# A nanobody along a strand of CsgC

A glutamine flanked by two arginines marks an exposed strand of CsgC, a curli assembly protein from Pseudomonas matsuisoli and the target of this nanobody. Every structure and binding outcome described here is computed rather than measured.

Target sequence: MWLFGAPVMAAEAPRLSVQRLDDGAAEVQVCFARDRSERRYELLVTHRDLNGNRSQSRQRGTVAADGEGCPVQTRIGLKLGATLDVRLRWWQGAEEQPAIEQRLEGQQST

Starting nanobody: QVKLQESGGGLVQPGESLTLSCAVSVRGFTIDIMGWYRQAPGKQREMVASIANGGRINYLDSVKGRFTVSRDNTKNTVKLQMNSLKPEDTAIYYCNAVRLLRDYEIEYWGQGTQVTVSS

This is the structural model for those sequences.
Amino acid sequence: MWLFGAPVMAAEAPRLSVQRLDDGAAEVQVCFARDRSERRYELLVTHRDLNGNRSQSRQRGTVAADGEGCPVQTRIGLKLGATLDVRLRWWQGAEEQPAIEQRLEGQQST
Amino acid sequence: QVKLQESGGGLVQPGESLTLSCAVSVRGFTIDIMGWYRQAPGKQREMVASIANGGRINYLDSVKGRFTVSRDNTKNTVKLQMNSLKPEDTAIYYCNAVRLLRDYEIEYWGQGTQVTVSS
């Protein structure tokens, strides 16, 4: 029986979405489904432009037990030749879960 | 999108001075803490100086009295005046900006600027 002395059931993984927008930007979104456990997360976003300039941000936060929502929703410029690397680390309680990664390149017009 | 641009690094002799500057491009919100970190080869990155929007300042003990941090909230610029430089101050210096929110924090980092103090 899974509940007799077993660990707490694994939380559903958060949804990481990295999407091009019509105006040459990208939207980064992270959403968590409701779960009984507290979740923590660390989102590392690295932007590199055509000239090799790098900028980096790290957002850390907590989703409360029995909580849900999208603690990350942000827009980032993504011109032709630039890249966006996104790495999401997350924890259920004290246990680190498999990281989620996405990469997006600036798009030429079709 | 927040971008940090460091400037002012270079090669100097012991006892000389350098001023590091970092411009933080941000619109629509304030940066709660700005500051400088450094990392020498083979060492962990360490906080050198920090300055909060309310004016609270912290320094690494080994730089107290020699380094002065300041910020201009109108331009979102943080500066580090480094006086009486020593070879042990040699490192890559990184600008750091922190936004504190109710349920999370966001750190922003620059690319770093090299400071080398030769003998």
């Amino acid at each position: 029986m899974w509940l007799f002395g077993a660990p707490v059931m694994a939380a559903e993984a958060p949804r990481l979405s990295v999407q091009r927008l019509d105006d040459g930007a990208a939207e980064v979104q992270v959403c968590f489904a409701r779960d009984r456990s507290e979740r923590r997360y660390e989102l590392l976003v690295t932007h590199r432009d055509l000239n090799g300039n790098r900028s980096q941000s790290r957002q850390r936060g907590t989703v409360a037990a029995d909580g849900e929502g999208c603690p990350v929703q942000t827009r980032i410029g993504l011109k032709l030749g630039a890249t966006l690397d996104v790495r999401l680390r997350w924890w259920q309680g004290a246990e680190e879960q498999p990281a989620i990664e996405q990469r997006l390149e600036g798009q030429q017009s079709t | 999108q927040v971008k940090l641009q460091e400037s002012g690094g270079g090669l100097v002799q012991p006892g000389e001075s350098l001023t590091l500057s970092c411009a933080v491009s941000v619109r629509g919100f304030t940066i709660d803490i700005m500051g400088w970190y450094r990392q020498a080869p083979g060492k962990q990155r360490e906080m050198v100086a920090s300055i909060a929007n309310g004016g609270r300042i912290n320094y690494l003990d080994s730089v107290k009295g020699r380094f002065t941090v300041s910020r201009d909230n109108t331009k979102n610029t943080v500066k580090l005046q480094m006086n009486s430089l020593k070879p042990e101050d040699t490192a890559i210096y990184y600008c750091n900006a922190v936004r504190l929110l109710r349920d999370y924090e966001i750190e922003y980092w620059g690319q770093g600027t090299q400071v080398t103090v030769s003998s």

Numbering is sequential along each chain. In the starting model, the binder's third complementarity-determining region (CDR3) and the framework after it pair with the target strand: Asp103, Glu105, Glu107 and Trp109 form backbone hydrogen bonds with target Thr62, Arg60, Arg58 and Gln56, respectively. Between them, binder Tyr104 and Ile106 rest against the target's glutamine, Gln59.

Each trial makes substitutions in the best binder so far, called the reference.

## Trial 1: Y104V, E105L, E107D

Tyr104 lies against target Gln59, while both glutamates form salt bridges with target Arg60. Predicted affinity after these substitutions is sharply reduced, and the starting design stays. No reliable pose emerges. Removing one charge, shortening the reach of another and losing a ring could each contribute.

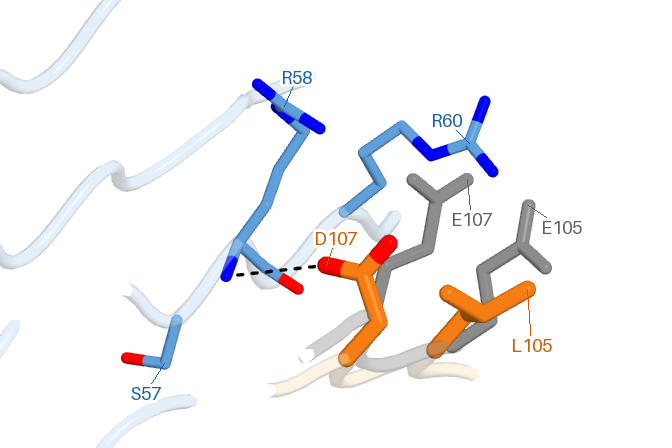
E107D and E105L near target Ser57, Arg58 and Arg60, with old side chains gray, new ones orange and target residues blue. Only one of the repeated predictions is pictured each time, with dashes for its possible hydrogen bonds; a bond that most other predictions lack is treated as absent in the text.

## Trial 2: F29I, L100I, L101G, Y104N

Of the four residues replaced, only Tyr104 steadily touches the target, at Gln59. Relative to the reference, the set is predicted to favor complex formation, and all four substitutions are carried forward. Asn104 merely grazes target Tyr41 and Gln59 through Gly61, and the others still make no lasting contact, so the contacts do not explain the gain.

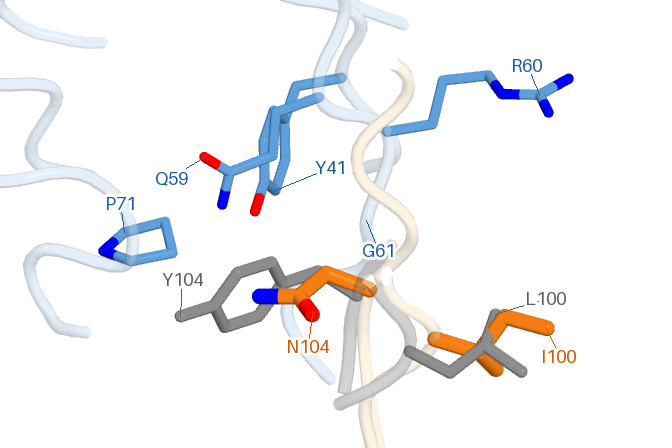
Y104N and L100I with target Tyr41, Gln59, Arg60, Gly61 and Pro71.

## Trial 3: M34L, G54D, G101P, D103N

Binder Met34, Gly54 and Gly101 have no regular target partner, whereas Asp103 pairs with target Thr62. The computed outcome for binding is a steep decline, and the set is dropped. The complex has no dependable pose. Replacing two glycines, one with rigid proline, may restrict the shapes the loops can adopt.

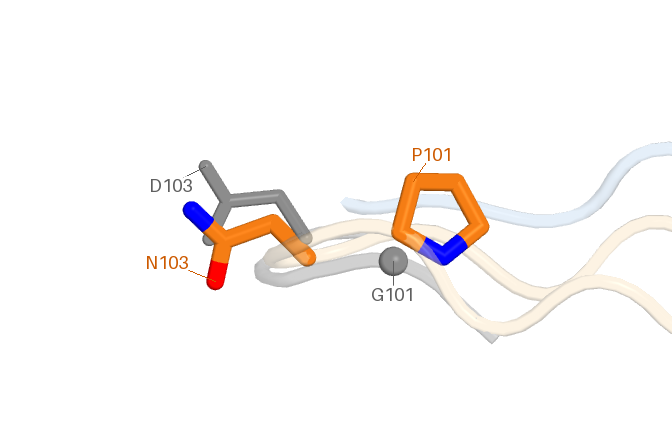
D103N and G101P, with no target residue near enough to draw.

## Trial 4: D103T, N104H, Y108F

Asp103 pairs with target Thr62, Asn104 skims the surface around target Gln59, and Tyr108 leans on target Ser57. If the binder takes on these substitutions, its engagement is expected to be roughly preserved, so the reference stands. Thr103 keeps the backbone bond, His104 settles against Gln59, and Phe108 still covers Ser57. Those retained contacts plausibly account for the tie.

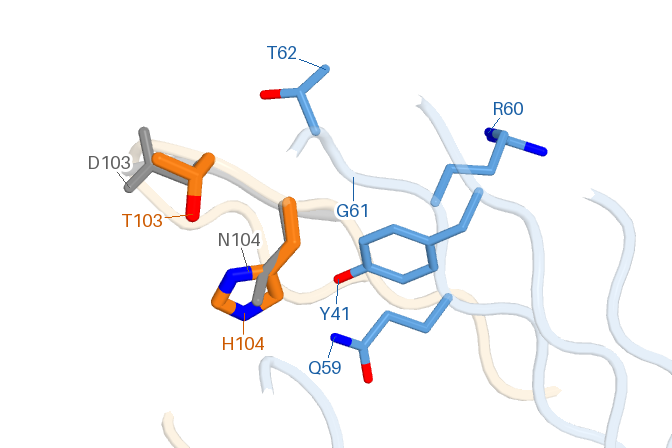
N104H and D103T beside target Tyr41 and Gln59 through Thr62.

## Trial 5: I106T, E107L, Y108S

Ile106 and Tyr108 rest on target Gln59 and Ser57, and Glu107 here forms salt bridges with target Arg58 and Arg60. The binding prediction is a large loss, and nothing is kept. Without a trustworthy pose, the cause could be lost nonpolar bulk, lost charge or both.

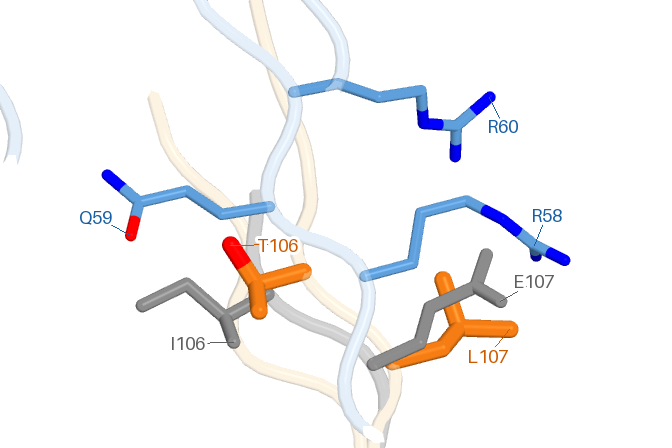
E107L and I106T laid onto the earlier pose, beside target Arg58, Gln59 and Arg60.

## Trial 6: D103G

Asp103 bonds to target Thr62 through its backbone. Modelled affinity after D103G is reduced, so the aspartate stays. Gly103 only brushes target Gly61 and Thr62, and binder Arg45 no longer lies near the like-charged target Arg54. Glycine can make the same backbone bond, but in this version of the loop its flexibility may let the pairing fray.

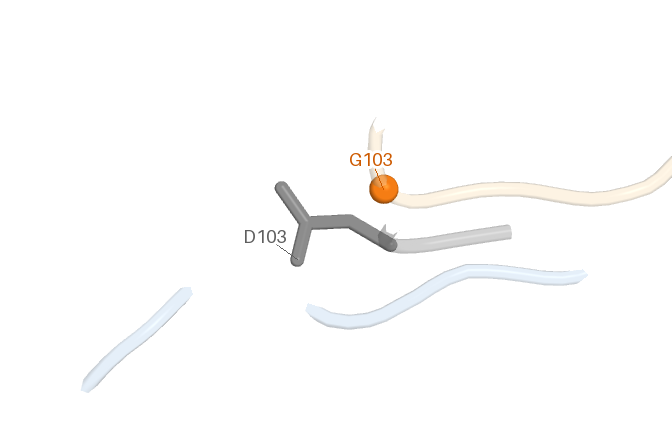
D103G, with no target residue close enough to show.

## Trial 7: D103I, N104I, I106L, Y108G

These positions span the paired strand: Asp103 at target Thr62, Asn104 and Ile106 by target Gln59, and Tyr108 on target Ser57. In the model, the combination strongly disfavors complex formation and is set aside. No pose is well defined, and no single substitution can be blamed.

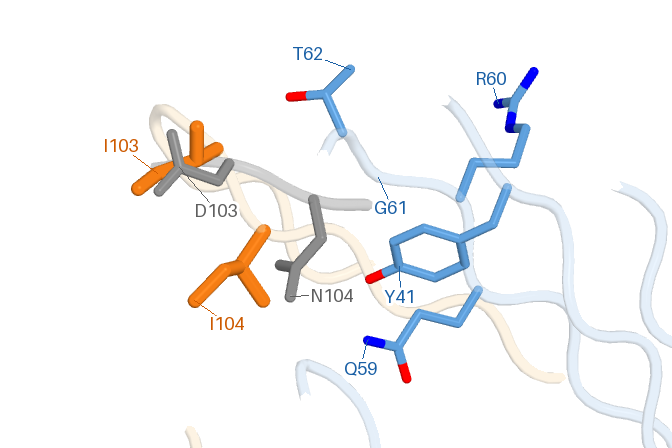
N104I and D103I laid onto the earlier pose, near target Tyr41 and Gln59 through Thr62.

## Trial 8: E107W

Glu107 pairs with the backbone of target Arg58 and forms salt bridges with that arginine and target Arg60. With tryptophan in its place, the predicted outcome for binding is essentially no change, and the reference is retained. The pose differs, however, with Trp107 pairing to target Gln56. The tie therefore says little about what the salt bridges contribute in the original arrangement.

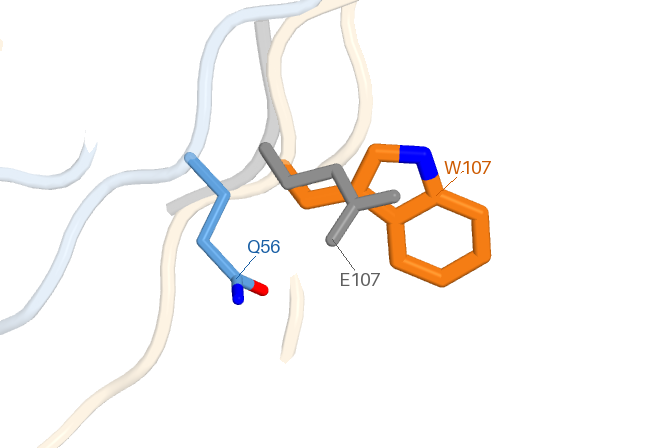
E107W near target Gln56, with the old binder laid onto the new pose.

## Trial 9: I100L, G101L, N104M

Ile100 and Gly101 lack steady target contacts, and Asn104 lightly touches the area around target Gln59. With these substitutions, engagement is expected to be impaired, and they are not adopted. Met104 does nestle against Gln59, so an added contact is no guarantee of a gain. Restoring the two starting leucines may undo a helpful loop shape, though that change is not isolated.

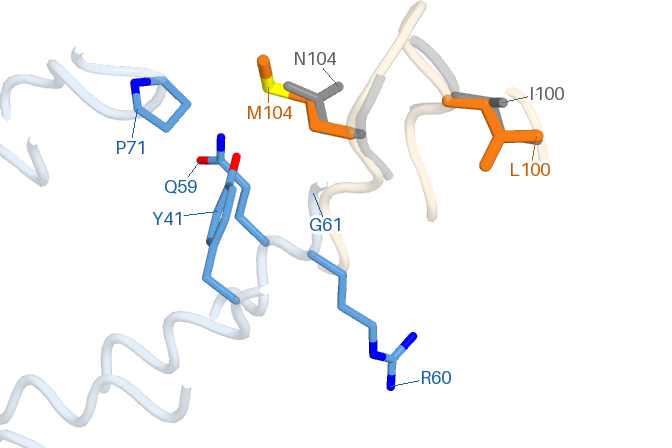
N104M and I100L with target Tyr41, Gln59, Arg60, Gly61 and Pro71.

## Trial 10: Y108T

Tyr108 sits against target Ser57. The computed call for Y108T is a loss of binding, so tyrosine remains. Thr108 keeps the contact and adds a hydrogen bond to Ser57, but binder Gln1 loses its bond to the backbone of target Gly77. Binder Arg45 also parts from target Arg54. The local bond may not repay the rearrangement elsewhere.

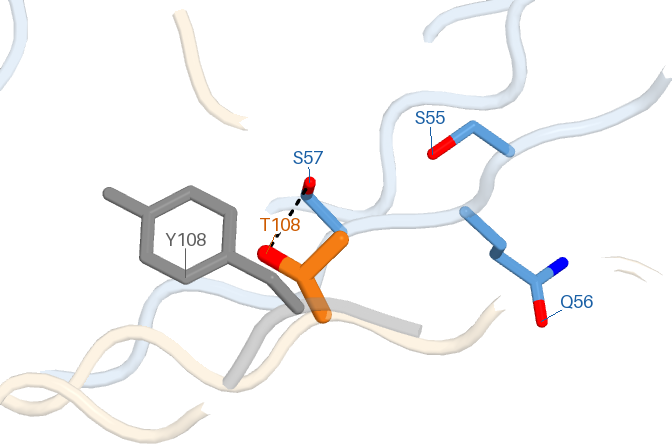
Y108T beside target Ser55, Gln56 and Ser57.

## Trial 11: N104G

Asn104 makes only glancing contact with target Tyr41 and Gln59 through Gly61. Predicted affinity after N104G falls greatly, and the reference holds. The model finds no convincing pose. With so little contact to lose, a likely cause is excess backbone freedom where the strands pair.

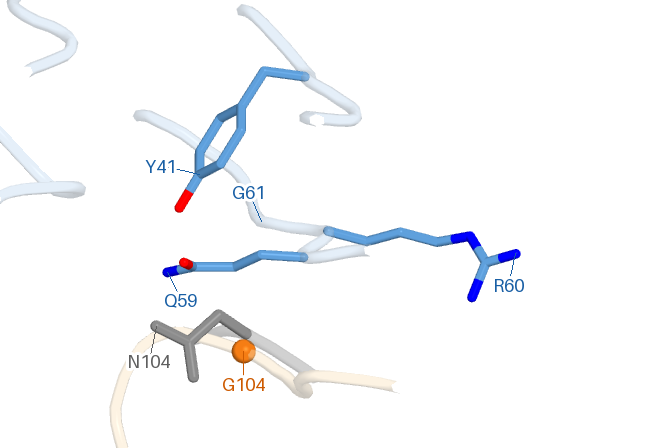
N104G with target Tyr41, Gln59, Arg60 and Gly61.

## Trial 12: R27H, D103G, N104Y

Arg27, in the binder's CDR1, has no steady partner, Asp103 pairs with target Thr62, and Asn104 grazes the patch around target Gln59. Together the substitutions are predicted to favor complex formation, giving a new reference. His27 makes no lasting contact, Tyr104 touches the same patch lightly, and Gly103 now keeps the Thr62 bond. The contacts leave the gain unexplained, but since D103G alone is unfavorable, its companions apparently offset or remove its cost.

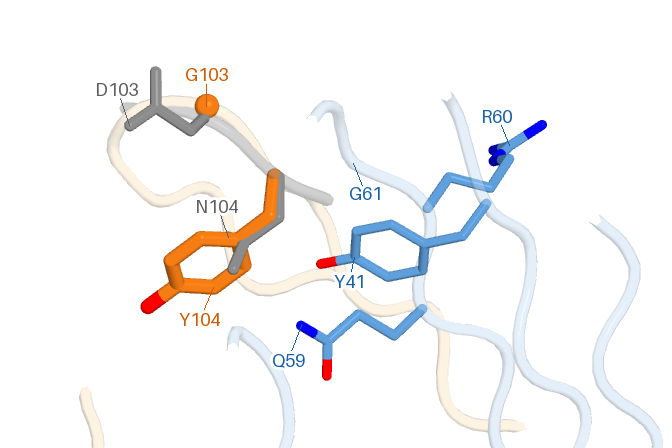
N104Y and D103G near target Tyr41, Gln59, Arg60 and Gly61.

## Trial 13: I106N

Ile106, which presses against target Gln59, becomes a polar residue of similar size. The modelled outcome for binding is a large decline, so isoleucine stays. Asn106 still meets Gln59 and hydrogen-bonds to it, while binder Gln111 gains a bond to target Asn53. These bonds may not repay the cost of shedding water, and asparagine is less suited to a strand than isoleucine.

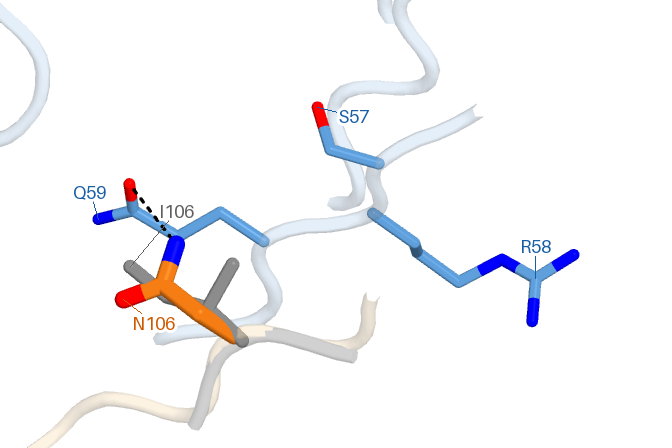
I106N beside target Ser57, Arg58 and Gln59.

## Trial 14: Y108G

Tyr108 covers target Ser57. If the binder gives up this side chain, its engagement is expected to be enhanced, and Y108G joins the reference. Gly108 hardly touches target Gln56 and Ser57. Binder Gln1, however, leaves target Ile76 and Gly77 to lie against target Val45 and Ser57, hydrogen-bonding to the serine. Removing the ring probably makes room for the binder's N-terminus, as threonine may not. Binder Arg45 also separates from target Arg54, but that happens in unfavorable trials too.

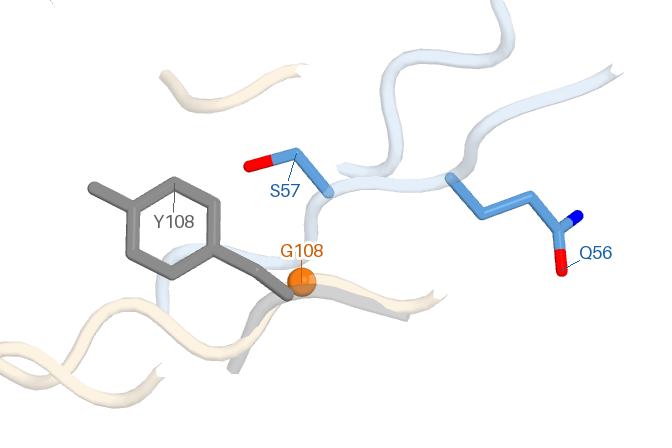
Y108G next to target Gln56 and Ser57.

## Trial 15: E105L, E107F, G108A

Glu105 has a backbone bond and a salt bridge to target Arg60, Glu107 pairs with target Arg58, and Gly108 skims target Gln56 and Ser57. The binding prediction is a heavy loss, and the set is discarded. No reliable pose forms. Stripping both negative charges from beside two arginines is a plausible cause, although alanine could also crowd the binder's N-terminus.

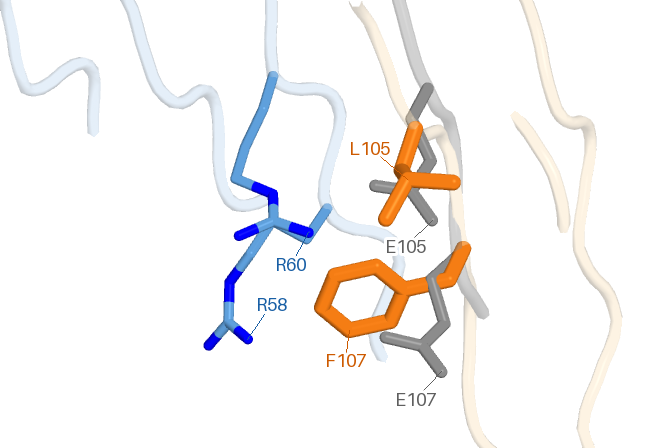
E107F and E105L laid onto the earlier pose, with target Arg58 and Arg60.

## Trial 16: I106V

Ile106 rests on target Gln59, and valine is just one carbon smaller. Computed affinity after I106V is greatly reduced, leaving the reference unchanged. In a shifted pose, Val106 only brushes target Ser55 through Ser57, and binder His27 loses the contact it has by now made with target Arg75. Valine suits strands well, so isoleucine's extra reach may help hold the alignment.

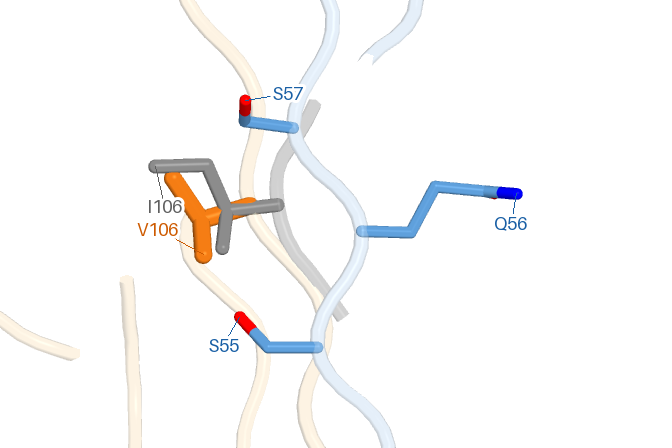
I106V near target Ser55, Gln56 and Ser57, with the old binder laid onto the new pose.

## Trial 17: Y104Q, I106L, G108S

In this reference, Tyr104 and Ile106 both lie against target Gln59, with Gly108 near target Ser57. The substitutions are predicted to disfavor complex formation strongly and are not kept. Gln104 hydrogen-bonds to Gln59 and the backbone of target Pro71, Leu106 maintains its contact, and Ser108 bonds to Ser57. Yet binder Gln1 moves off Ser57 onto target Ile76, and binder Trp109 and Gln111 lose bonds to target Ser55 and Asn53. The new polar contacts may come at the expense of the wider fit.

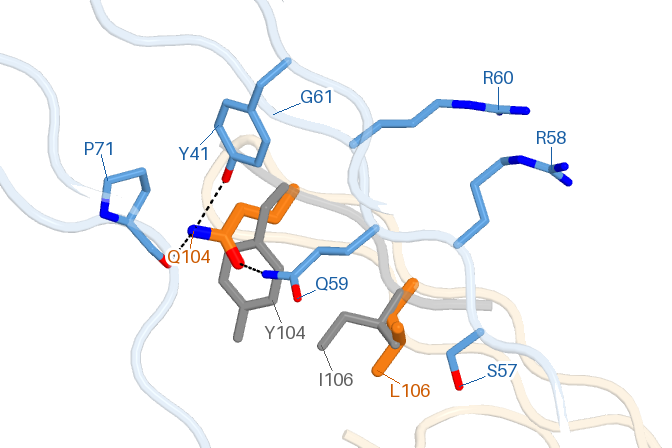
Y104Q and I106L with target Tyr41, Ser57 through Gly61, and Pro71.

## Trial 18: Y104H, I106V, G108L

The changes again fall on Tyr104 and Ile106, around target Gln59, and Gly108, by target Ser57. The predicted outcome for binding is a severe decline, and the reference stays. No credible pose is available to inspect. I106V is very costly alone and could suffice here, leaving the other two effects unknown.

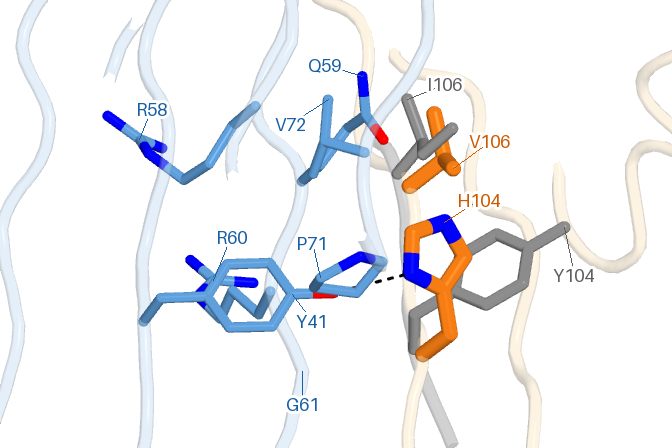
Y104H and I106V near target Tyr41, Arg58 through Gly61, Pro71 and Val72.

## Trial 19: H27D

His27 leans on target Arg75. If the binder takes on aspartate here, its engagement is expected to stay about the same, and histidine is retained. Asp27 keeps the contact and adds a hydrogen bond to the arginine's backbone. No salt bridge appears, which may be why the opposite charge brings no clear benefit.

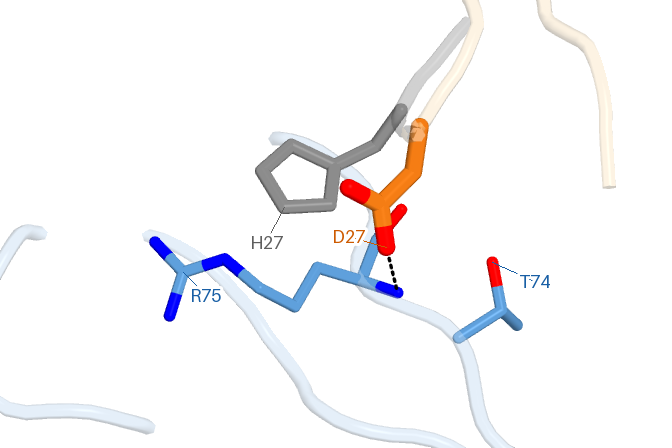
H27D beside target Thr74 and Arg75.

## The resulting design

The best design comes from trial 14 and is predicted to bind far better than the start. It carries R27H, F29I, L100I, L101G, D103G and Y108G, with position 104 back at tyrosine, and its interface is modelled with confidence.

Final nanobody: QVKLQESGGGLVQPGESLTLSCAVSVHGITIDIMGWYRQAPGKQREMVASIANGGRINYLDSVKGRFTVSRDNTKNTVKLQMNSLKPEDTAIYYCNAVRIGRGYEIEGWGQGTQVTVSS

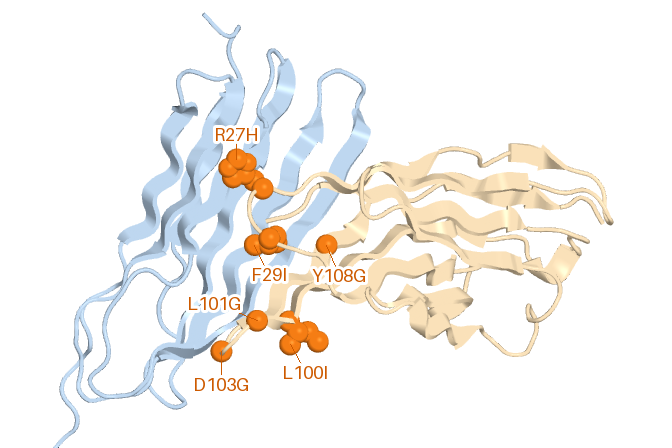
The whole final complex, with the target pale blue, the binder pale orange and side chains that differ from the start as orange spheres.

## What this target wants from a binder

The predictions favor a binder that pairs backbone to backbone with target Arg54 through Thr62, using binder positions 103, 105, 107, 109 and 111. Isoleucine at binder position 106, against target Gln59, is the clearest side-chain preference. Position 104 appears to need a side chain, with tyrosine and asparagine both serving. Glutamates at 105 and 107 suit the neighboring target arginines, although Glu105 is never changed alone and tryptophan at 107 ties in another pose.

At binder position 108 the predictions favor glycine, apparently because it admits a second stretch of contact: binder Gln1 through Gln5 reach target Asn53, Ser55, Ser57 and the adjacent strands. Binder position 27 accepts histidine or aspartate against target Arg75.

The models argue against shortening Ile106 or making it polar, placing glycine at 104, and replacing both glutamates together. They also discourage small polar residues at 108, whose hydrogen bond to target Ser57 comes with lost contacts elsewhere.